Designing a minibinder against a DUF6879 domain-containing protein from Actinomycetes

Target sequence: MPESFDELLAKCSRTALKLEFRDQYMSGDPGYVAWEAGDLDRAVEEYAGWTATARGAIERGVQMKRARVVSEPVSEYITFEHAVTARVNVAAGEQIRWVPRQRVSDLALPGNDVWIFDDSVLQFCLFGGDGRFVANEVNTDPDLVKLCVTAFEAAWERGIDHDQYSVSA

Starting binder: MNLDDDDPDNKELKKFLKEIYKELAEDYKEIFKGAGYWFDVDPVLTSDYSVEMLLTIVLRSAKELYDYYKYNQ

Modelled complex:
Amino acid sequence: MPESFDELLAKCSRTALKLEFRDQYMSGDPGYVAWEAGDLDRAVEEYAGWTATARGAIERGVQMKRARVVSEPVSEYITFEHAVTARVNVAAGEQIRWVPRQRVSDLALPGNDVWIFDDSVLQFCLFGGDGRFVANEVNTDPDLVKLCVTAFEAAWERGIDHDQYSVSA
Amino acid sequence: MNLDDDDPDNKELKKFLKEIYKELAEDYKEIFKGAGYWFDVDPVLTSDYSVEMLLTIVLRSAKELYDYYKYNQ
Repeated sequence: MPESFDELLAKCSRTALKLEFRDQYMSGDPGYVAWEAGDLDRAVEEYAGWTATARGAIERGVQMKRARVVSEPVSEYITFEHAVTARVNVAAGEQIRWVPRQRVSDLALPGNDVWIFDDSVLQFCLFGGDGRFVANEVNTDPDLVKLCVTAFEAAWERGIDHDQYSVSA
Repeated sequence: MNLDDDDPDNKELKKFLKEIYKELAEDYKEIFKGAGYWFDVDPVLTSDYSVEMLLTIVLRSAKELYDYYKYNQ
């Protein structure tokens, strides 16, 4: 059985990096549904478990960074993600950068969202075109890890810190 | 339509929708963890959600589970 996300994060000791490429994820996410209904506080509450999990890893010394490659003008889903990020991800201690897709036309990037743990283990997050989750895939191939680490660092360097990135409709 | 939470029919509908979500949530937690969901504390079951939010959550999450099982069975 491949390791779960929880097992991978528990073993992680140095860095947990997330590279994200989609403008749409799962519309059944209760946080997104609450936000659509105009209830930002409830949307934030839906991610308290993630905030606690990320904070726990960060308190153990794990550096957590998330690079979000987005198409501008941003989608409603990305507007939602931006709206909750300060109170969810940043509050946990994650470093978050937004990467406008037009800034990365010249980069070789992986085709799927990916977690990179300790520059050694990948978990790809596969989604369908409508944002539905398809599968997670764990991979430790050193060449693929190097590709993803290089891509993350390149995207990160071009990113905009969350507190400096504005979304527009 | 008025979805007044004090309407007895809406209170029963909320109870029913929460029961459905509870049955979905076990699979949902295990399958979608790492994709952005975390259910250590499950606000849908422990907080007062509107009928409209509960209905939307149940319908969309059931569809997402159906799609997952269709493509991964």

Every structure and every effect on binding described here is a computer prediction, not a measurement.

1. Problem: What do Tyr49Glu and Arg60Glu do together? Binder Tyr49 rests on target Arg42 and hydrogen-bonds to Glu46. Binder Arg60 lies against target Ser27 and Gly28, bonds to the Ser27 backbone and forms a salt bridge with Glu36. Solution: Predicted affinity falls sharply, and the model cannot place the mutant reliably. Each substitution puts a negative charge where a target glutamate was a partner, so repulsion is plausible, though their effects cannot be separated.

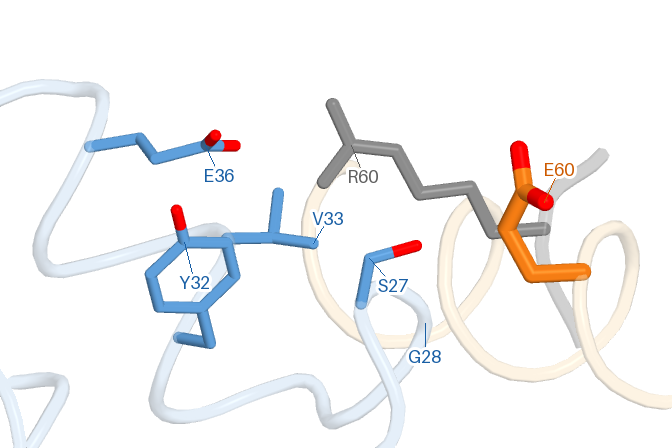
Arg60Glu, overlaid on the earlier pose near target Ser27, Gly28 and Glu36, with the old side chain gray, the new one orange and target residues blue. The close-ups each come from a single predicted structure, whose polar contacts are dashed; the discussion ignores those that don't recur across predictions.

2. Problem: How does Met53Phe fare? Met53, in the binder's third helix, touches target Ala34 and Ala37. Solution: The substitution is predicted to be strongly deleterious, with no dependable pose. A rigid ring may be too bulky against this target helix, where methionine can bend to fit.

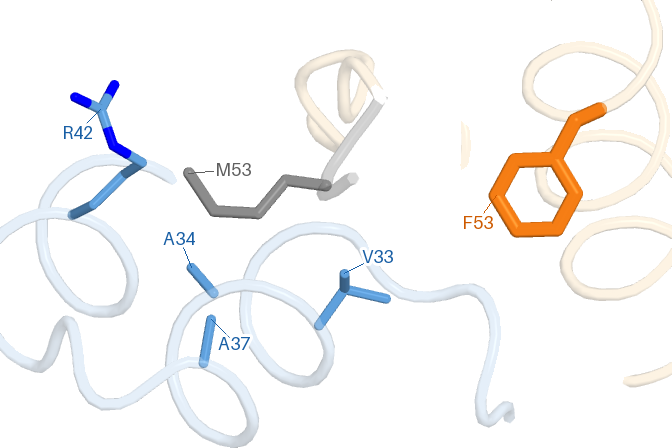
Met53Phe, overlaid on the earlier pose beside target Val33, Ala34, Ala37 and Arg42.

3. Problem: What happens with Lys70Glu, a charge reversal at a third-helix binder position with no lasting target contact? Solution: Predicted affinity rises, and this mutant becomes the baseline. Glu70 has no regular partner either, but binder Asp48 gains a salt bridge with target Arg42, and binder Tyr71 meets target Val134. The effect may be indirect or electrostatic, since this end of the helix lies near target Arg132.

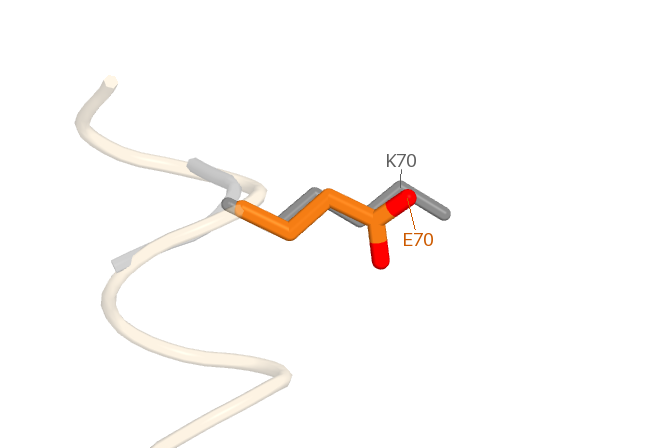
Lys70Glu, with no target residue close enough to be drawn.

4. Problem: What comes of pairing Asp48Glu with Arg60His? The binder's Asp48 and Arg60 form salt bridges with target Arg42 and Glu36, respectively. Solution: This mutant is less likely to bind than the baseline, by the model. His60 hydrogen-bonds to target Ser27 and Gly28, but both salt bridges disappear, as do binder Glu64's bonds to the backbone of that target loop. Keeping a similar chemical character apparently does not preserve the geometry, though either substitution could be responsible.

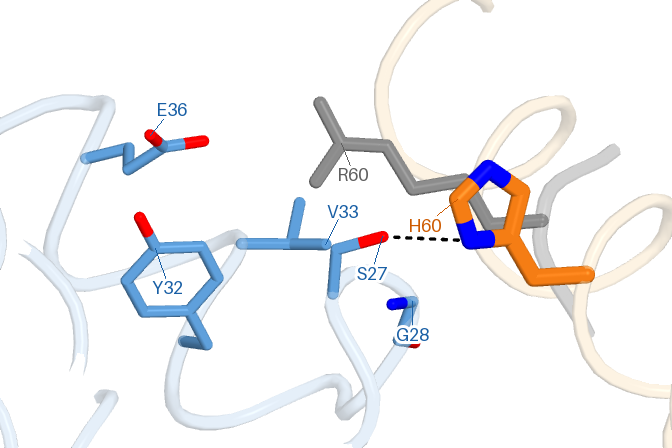
Arg60His near target Ser27, Gly28 and Glu36.

5. Problem: How does the binder's first helix respond to Tyr28Val? Its Tyr28 only grazes target Met26, Gly28 and Asp29. Solution: Predicted affinity falls. Val28 makes no consistent target contact. Binder Trp38 picks up target Phe5, but binder Val44 and Ile57 lose target Pro30, and binder Lys33 stops packing against target Asp6. The tyrosine may brace the residues around it.

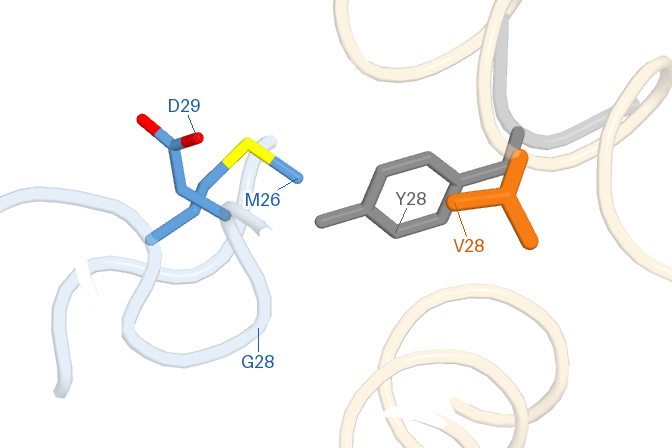
Tyr28Val beside target Met26, Gly28 and Asp29.

6. Problem: What is the effect of Pro43Ser, where the proline in the binder's second helix leans on target Glu46? Solution: The substitution is predicted to be neutral and is not kept. Ser43 hydrogen-bonds to the same glutamate, perhaps trading one modest contact for another of similar value.

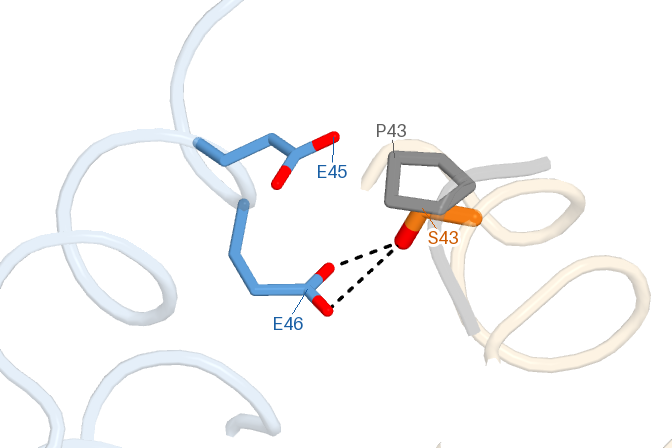
Pro43Ser next to target Glu45 and Glu46.

7. Problem: What follows from combining Phe32Gly, Gly36Ala, Phe39Leu and Glu64Ile? Binder Phe32 sits on target Met26 and Phe133, and binder Gly36 skims target Lys18, Arg66 and Trp115. Binder Phe39 covers target Asp29 and Pro30, while binder Glu64 touches target Met26 and bonds to the Ser27 and Gly28 backbone. Solution: By the model, the mutant is far less likely to bind, and its pose is uncertain. Removing two aromatic rings and a hydrogen-bonding group probably strips away too much, but no single substitution can be blamed.

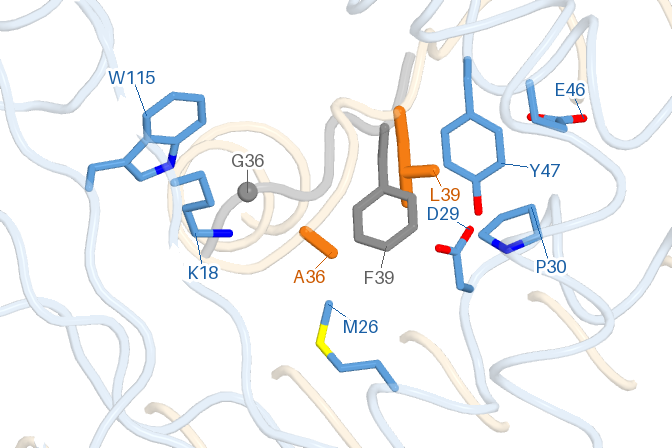
Phe39Leu and Gly36Ala, with target Lys18, Asp29, Pro30 and Trp115 among the residues drawn.

8. Problem: How does Asp67Leu compare with the baseline? Binder Asp67 forms a salt bridge with target Arg132 but also lies close to the like-charged Asp130. Solution: Predicted affinity is about the same, so the baseline stays. Leu67 still lies against target Arg132, and binder Trp38 gains target Phe5. Losing an attraction and a repulsion together may roughly cancel out.

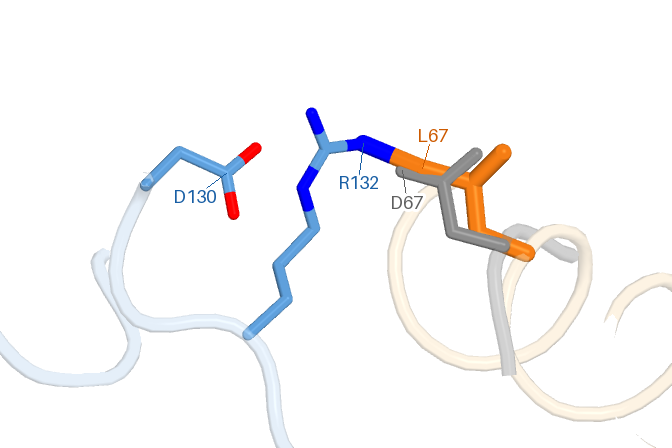
Asp67Leu beside target Asp130 and Arg132.

9. Problem: What does Gly36Tyr do in the binder loop, where glycine brushes target Lys18, Arg66 and Trp115? Solution: The model predicts a deleterious effect. Tyr36 packs against target Tyr25 and hydrogen-bonds to Glu81, so the new contacts do not explain the result. The loop may need glycine's small size or backbone freedom.

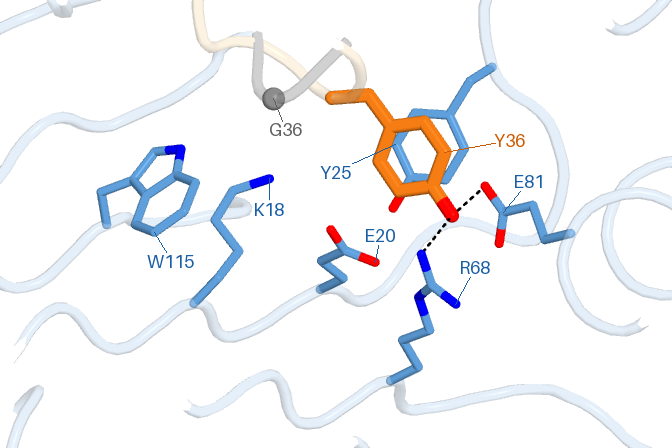
Gly36Tyr among target Lys18, Tyr25, Glu81 and Trp115.

10. Problem: What about Arg60Val alone, replacing the binder residue that links target Ser27, Gly28 and Glu36? Solution: Predicted affinity drops, and no trustworthy pose emerges. Valine can supply neither the salt bridge nor the side-chain hydrogen bond. Along with the glutamate and histidine mutants, this suggests that the site favors arginine's length and positive charge.

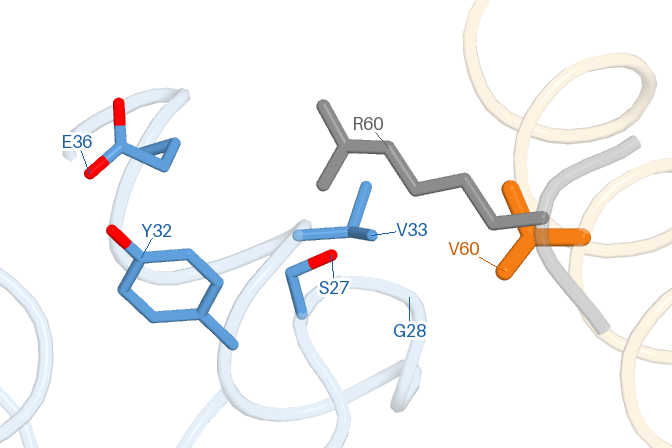
Arg60Val near target Ser27, Gly28 and Glu36.

11. Problem: How do Phe32Leu, Lys33Arg, Gly36Asp and Tyr68Asp fare as a set? Binder Phe32 contacts target Met26 and Phe133, and binder Lys33 pairs with target Asp6. Binder Gly36 lies lightly against target Lys18, Arg66 and Trp115, and binder Tyr68 rests on target Phe133 and Val134. Solution: The set is predicted to be deleterious, leaving the binder's placement unclear. Both rings flanking target Phe133 are gone and one is replaced by a charge, a plausible cause that this mutant cannot isolate.

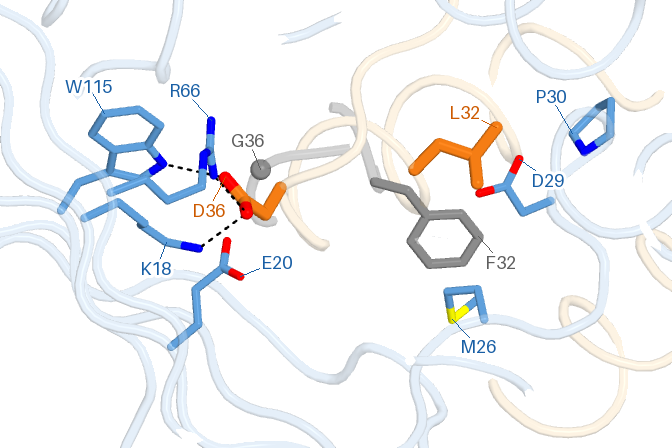
Gly36Asp and Phe32Leu, with target Lys18, Met26, Arg66 and Trp115 among the residues drawn.

12. Problem: What does Glu64Tyr bring? Binder Glu64 touches target Met26 and hydrogen-bonds to the backbone of Ser27 and Gly28. Solution: The model finds the mutant less likely to bind and settles on no firm pose. A carboxylate can accept bonds from neighboring backbone NH groups, an arrangement that a bulky tyrosine probably cannot reproduce.

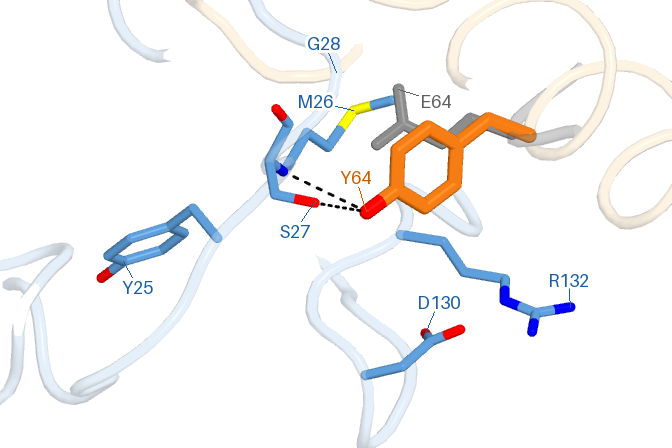
Glu64Tyr near target Met26, Ser27, Gly28 and Arg132.

13. Problem: What is the joint effect of Phe32Met, Pro43Ala, Asp48Tyr and Glu64Met? Binder Phe32 meets target Met26 and Phe133, binder Pro43 touches target Glu46, binder Asp48 pairs with target Arg42, and binder Glu64 holds the target's Ser27 and Gly28 backbone. Solution: Predicted affinity falls, without a reliable pose. Methionine at 64 lacks the carboxylate, consistent with the other replacements there, but the accompanying substitutions may matter as much.

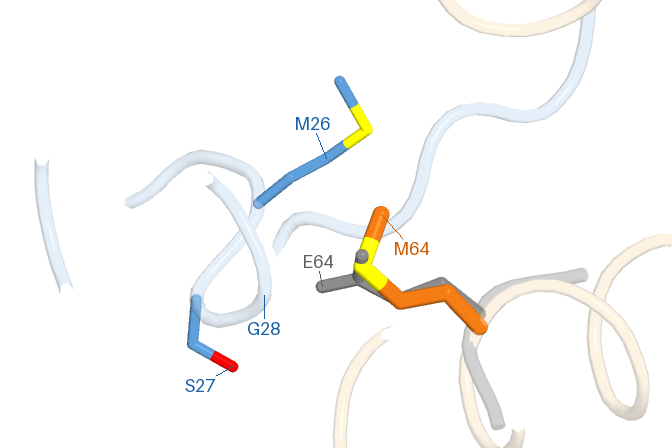
Glu64Met beside target Met26, Ser27 and Gly28.

14. Problem: What happens with Tyr68Val, given that the binder's tyrosine lies across target Phe133 and Val134? Solution: This substitution is predicted to be deleterious. Val68 makes only a glancing contact with target Phe133. Being hydrophobic is apparently not enough here, and the side chain also needs reach.

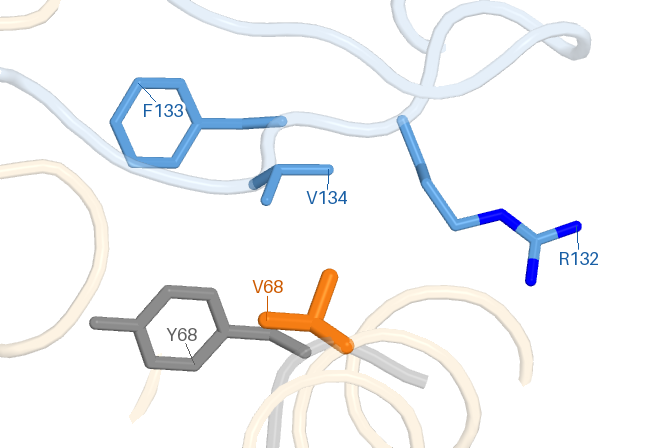
Tyr68Val near target Arg132, Phe133 and Val134.

15. Problem: How does Ala35Met fare? Ala35, in the binder's first helix, touches target Phe127 and Phe133, and its backbone bonds to target Lys18. Solution: Predicted affinity rises, giving a new baseline. Met35 keeps both phenylalanines and reaches target Met26, while binder Tyr28 settles against target Met26 and Gly28. Some contacts lapse, including binder Phe32 with target Phe133 and binder Asp48's salt bridge. The flexible, nonpolar methionine likely fills hydrophobic space that alanine leaves open.

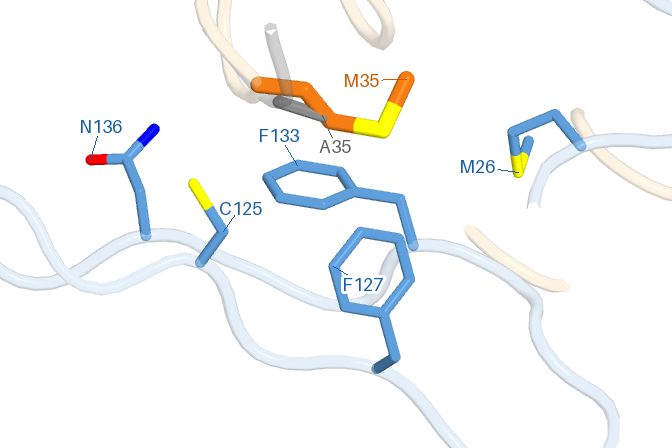
Ala35Met among target Met26, Cys125, Phe127 and Phe133.

16. Problem: What results from Trp38Tyr with Met53Asp? Binder Trp38 rests on target Gly49, Trp50 and Thr53, and binder Met53 on target Ala34 and Ala37. Solution: The mutant is more likely to bind, by the model, and both substitutions carry forward. Tyr38 keeps the tryptophan's partners, adds target Phe5 and hydrogen-bonds to Asp6, while Asp53 touches target Val33. Binder Glu70 now forms a salt bridge with target Arg132, and binder Phe32 regains target Phe133, although binder Tyr28 loses its recent contacts. Tyrosine's hydroxyl may help, and position 53 seems to tolerate a small polar residue, but neither substitution is tested alone.

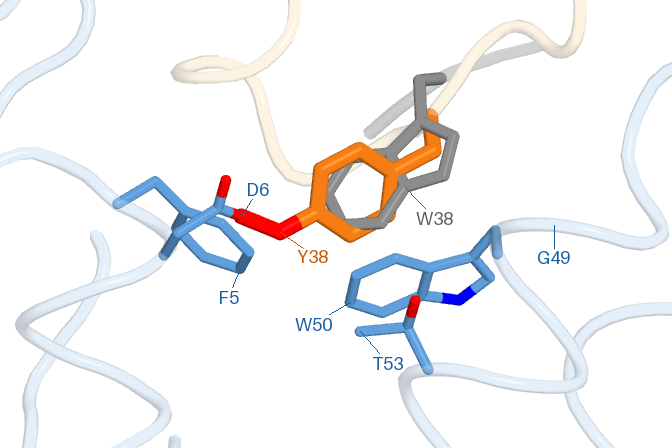
Trp38Tyr beside target Phe5, Asp6, Gly49, Trp50 and Thr53.

17. Problem: What do Met1Leu, Tyr21Trp, Lys29Asn and Pro43Ser do together? Binder Met1 and Lys29 have no stable target partners, binder Tyr21 touches target Pro30, and binder Pro43 just reaches target Glu45 and Glu46. Solution: The combination is predicted to be beneficial and is kept. Trp21 stays on target Pro30, Ser43 hydrogen-bonds to target Glu46, and binder Tyr28 gains target Asp29. Leu1 and Asn29 remain without partners. The larger ring at 21 may pack better, but the credit cannot be assigned, and Pro43Ser alone is neutral on the earlier baseline.

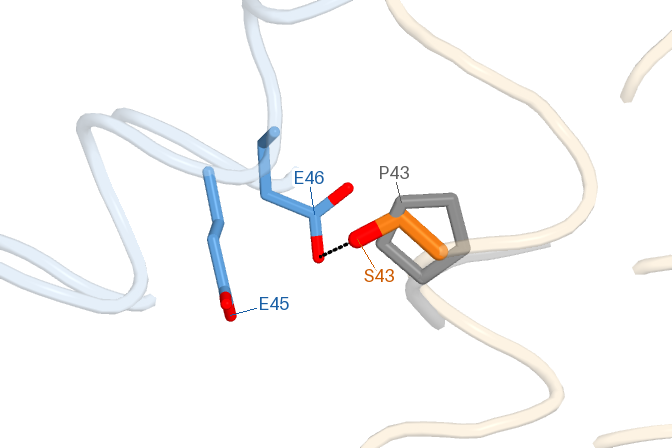
Pro43Ser in the combined mutant, next to target Glu45 and Glu46.

This mutant is the best design overall, with a confidently modelled interface and a predicted affinity far above the starting binder's. It carries Met1Leu, Tyr21Trp, Lys29Asn, Ala35Met, Trp38Tyr, Pro43Ser, Met53Asp and Lys70Glu.

Final binder: LNLDDDDPDNKELKKFLKEIWKELAEDYNEIFKGMGYYFDVDSVLTSDYSVEDLLTIVLRSAKELYDYYEYNQ

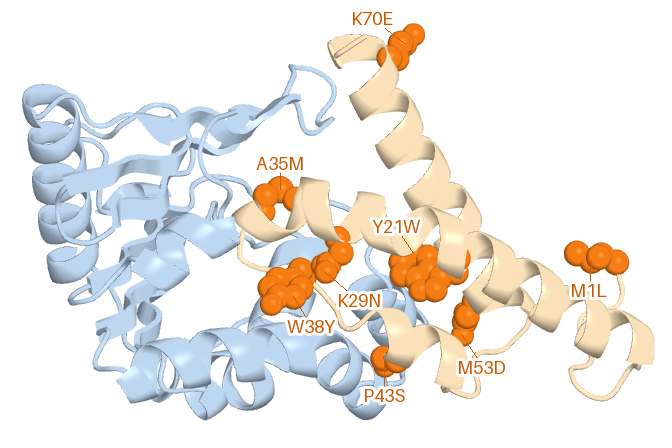
The whole final complex, with the target pale blue, the binder pale orange and the side chains that differ from the start as orange spheres.

What does this target want from a binder? The predictions favor generous nonpolar cover for the target patch formed by Met26, Phe127, Phe133 and Val134. Binder position 35 does better with methionine than alanine, and 68 with tyrosine than valine. Binder Phe32 also belongs to this cluster, though it is only ever changed in company. Nearby, binder Trp21, Phe39, Val44 and Ile57 surround target Pro30, while binder Tyr38 lies on target Gly49, Trp50 and Thr53.

On the polar side, the predictions favor arginine at binder position 60, reaching target Ser27 and Glu36, and glutamate at 64, holding the target's Ser27 and Gly28 backbone. Glutamate beats lysine at binder position 70, near target Arg132. Binder positions 43 and 67 appear more forgiving.

The model argues against bulky rings at binder positions 36, 53 and 64, and against shrinking binder Tyr28, Arg60 or Tyr68 to valine. An added hydrogen bond is not enough to raise predicted affinity, and a residue with little direct contact can still matter.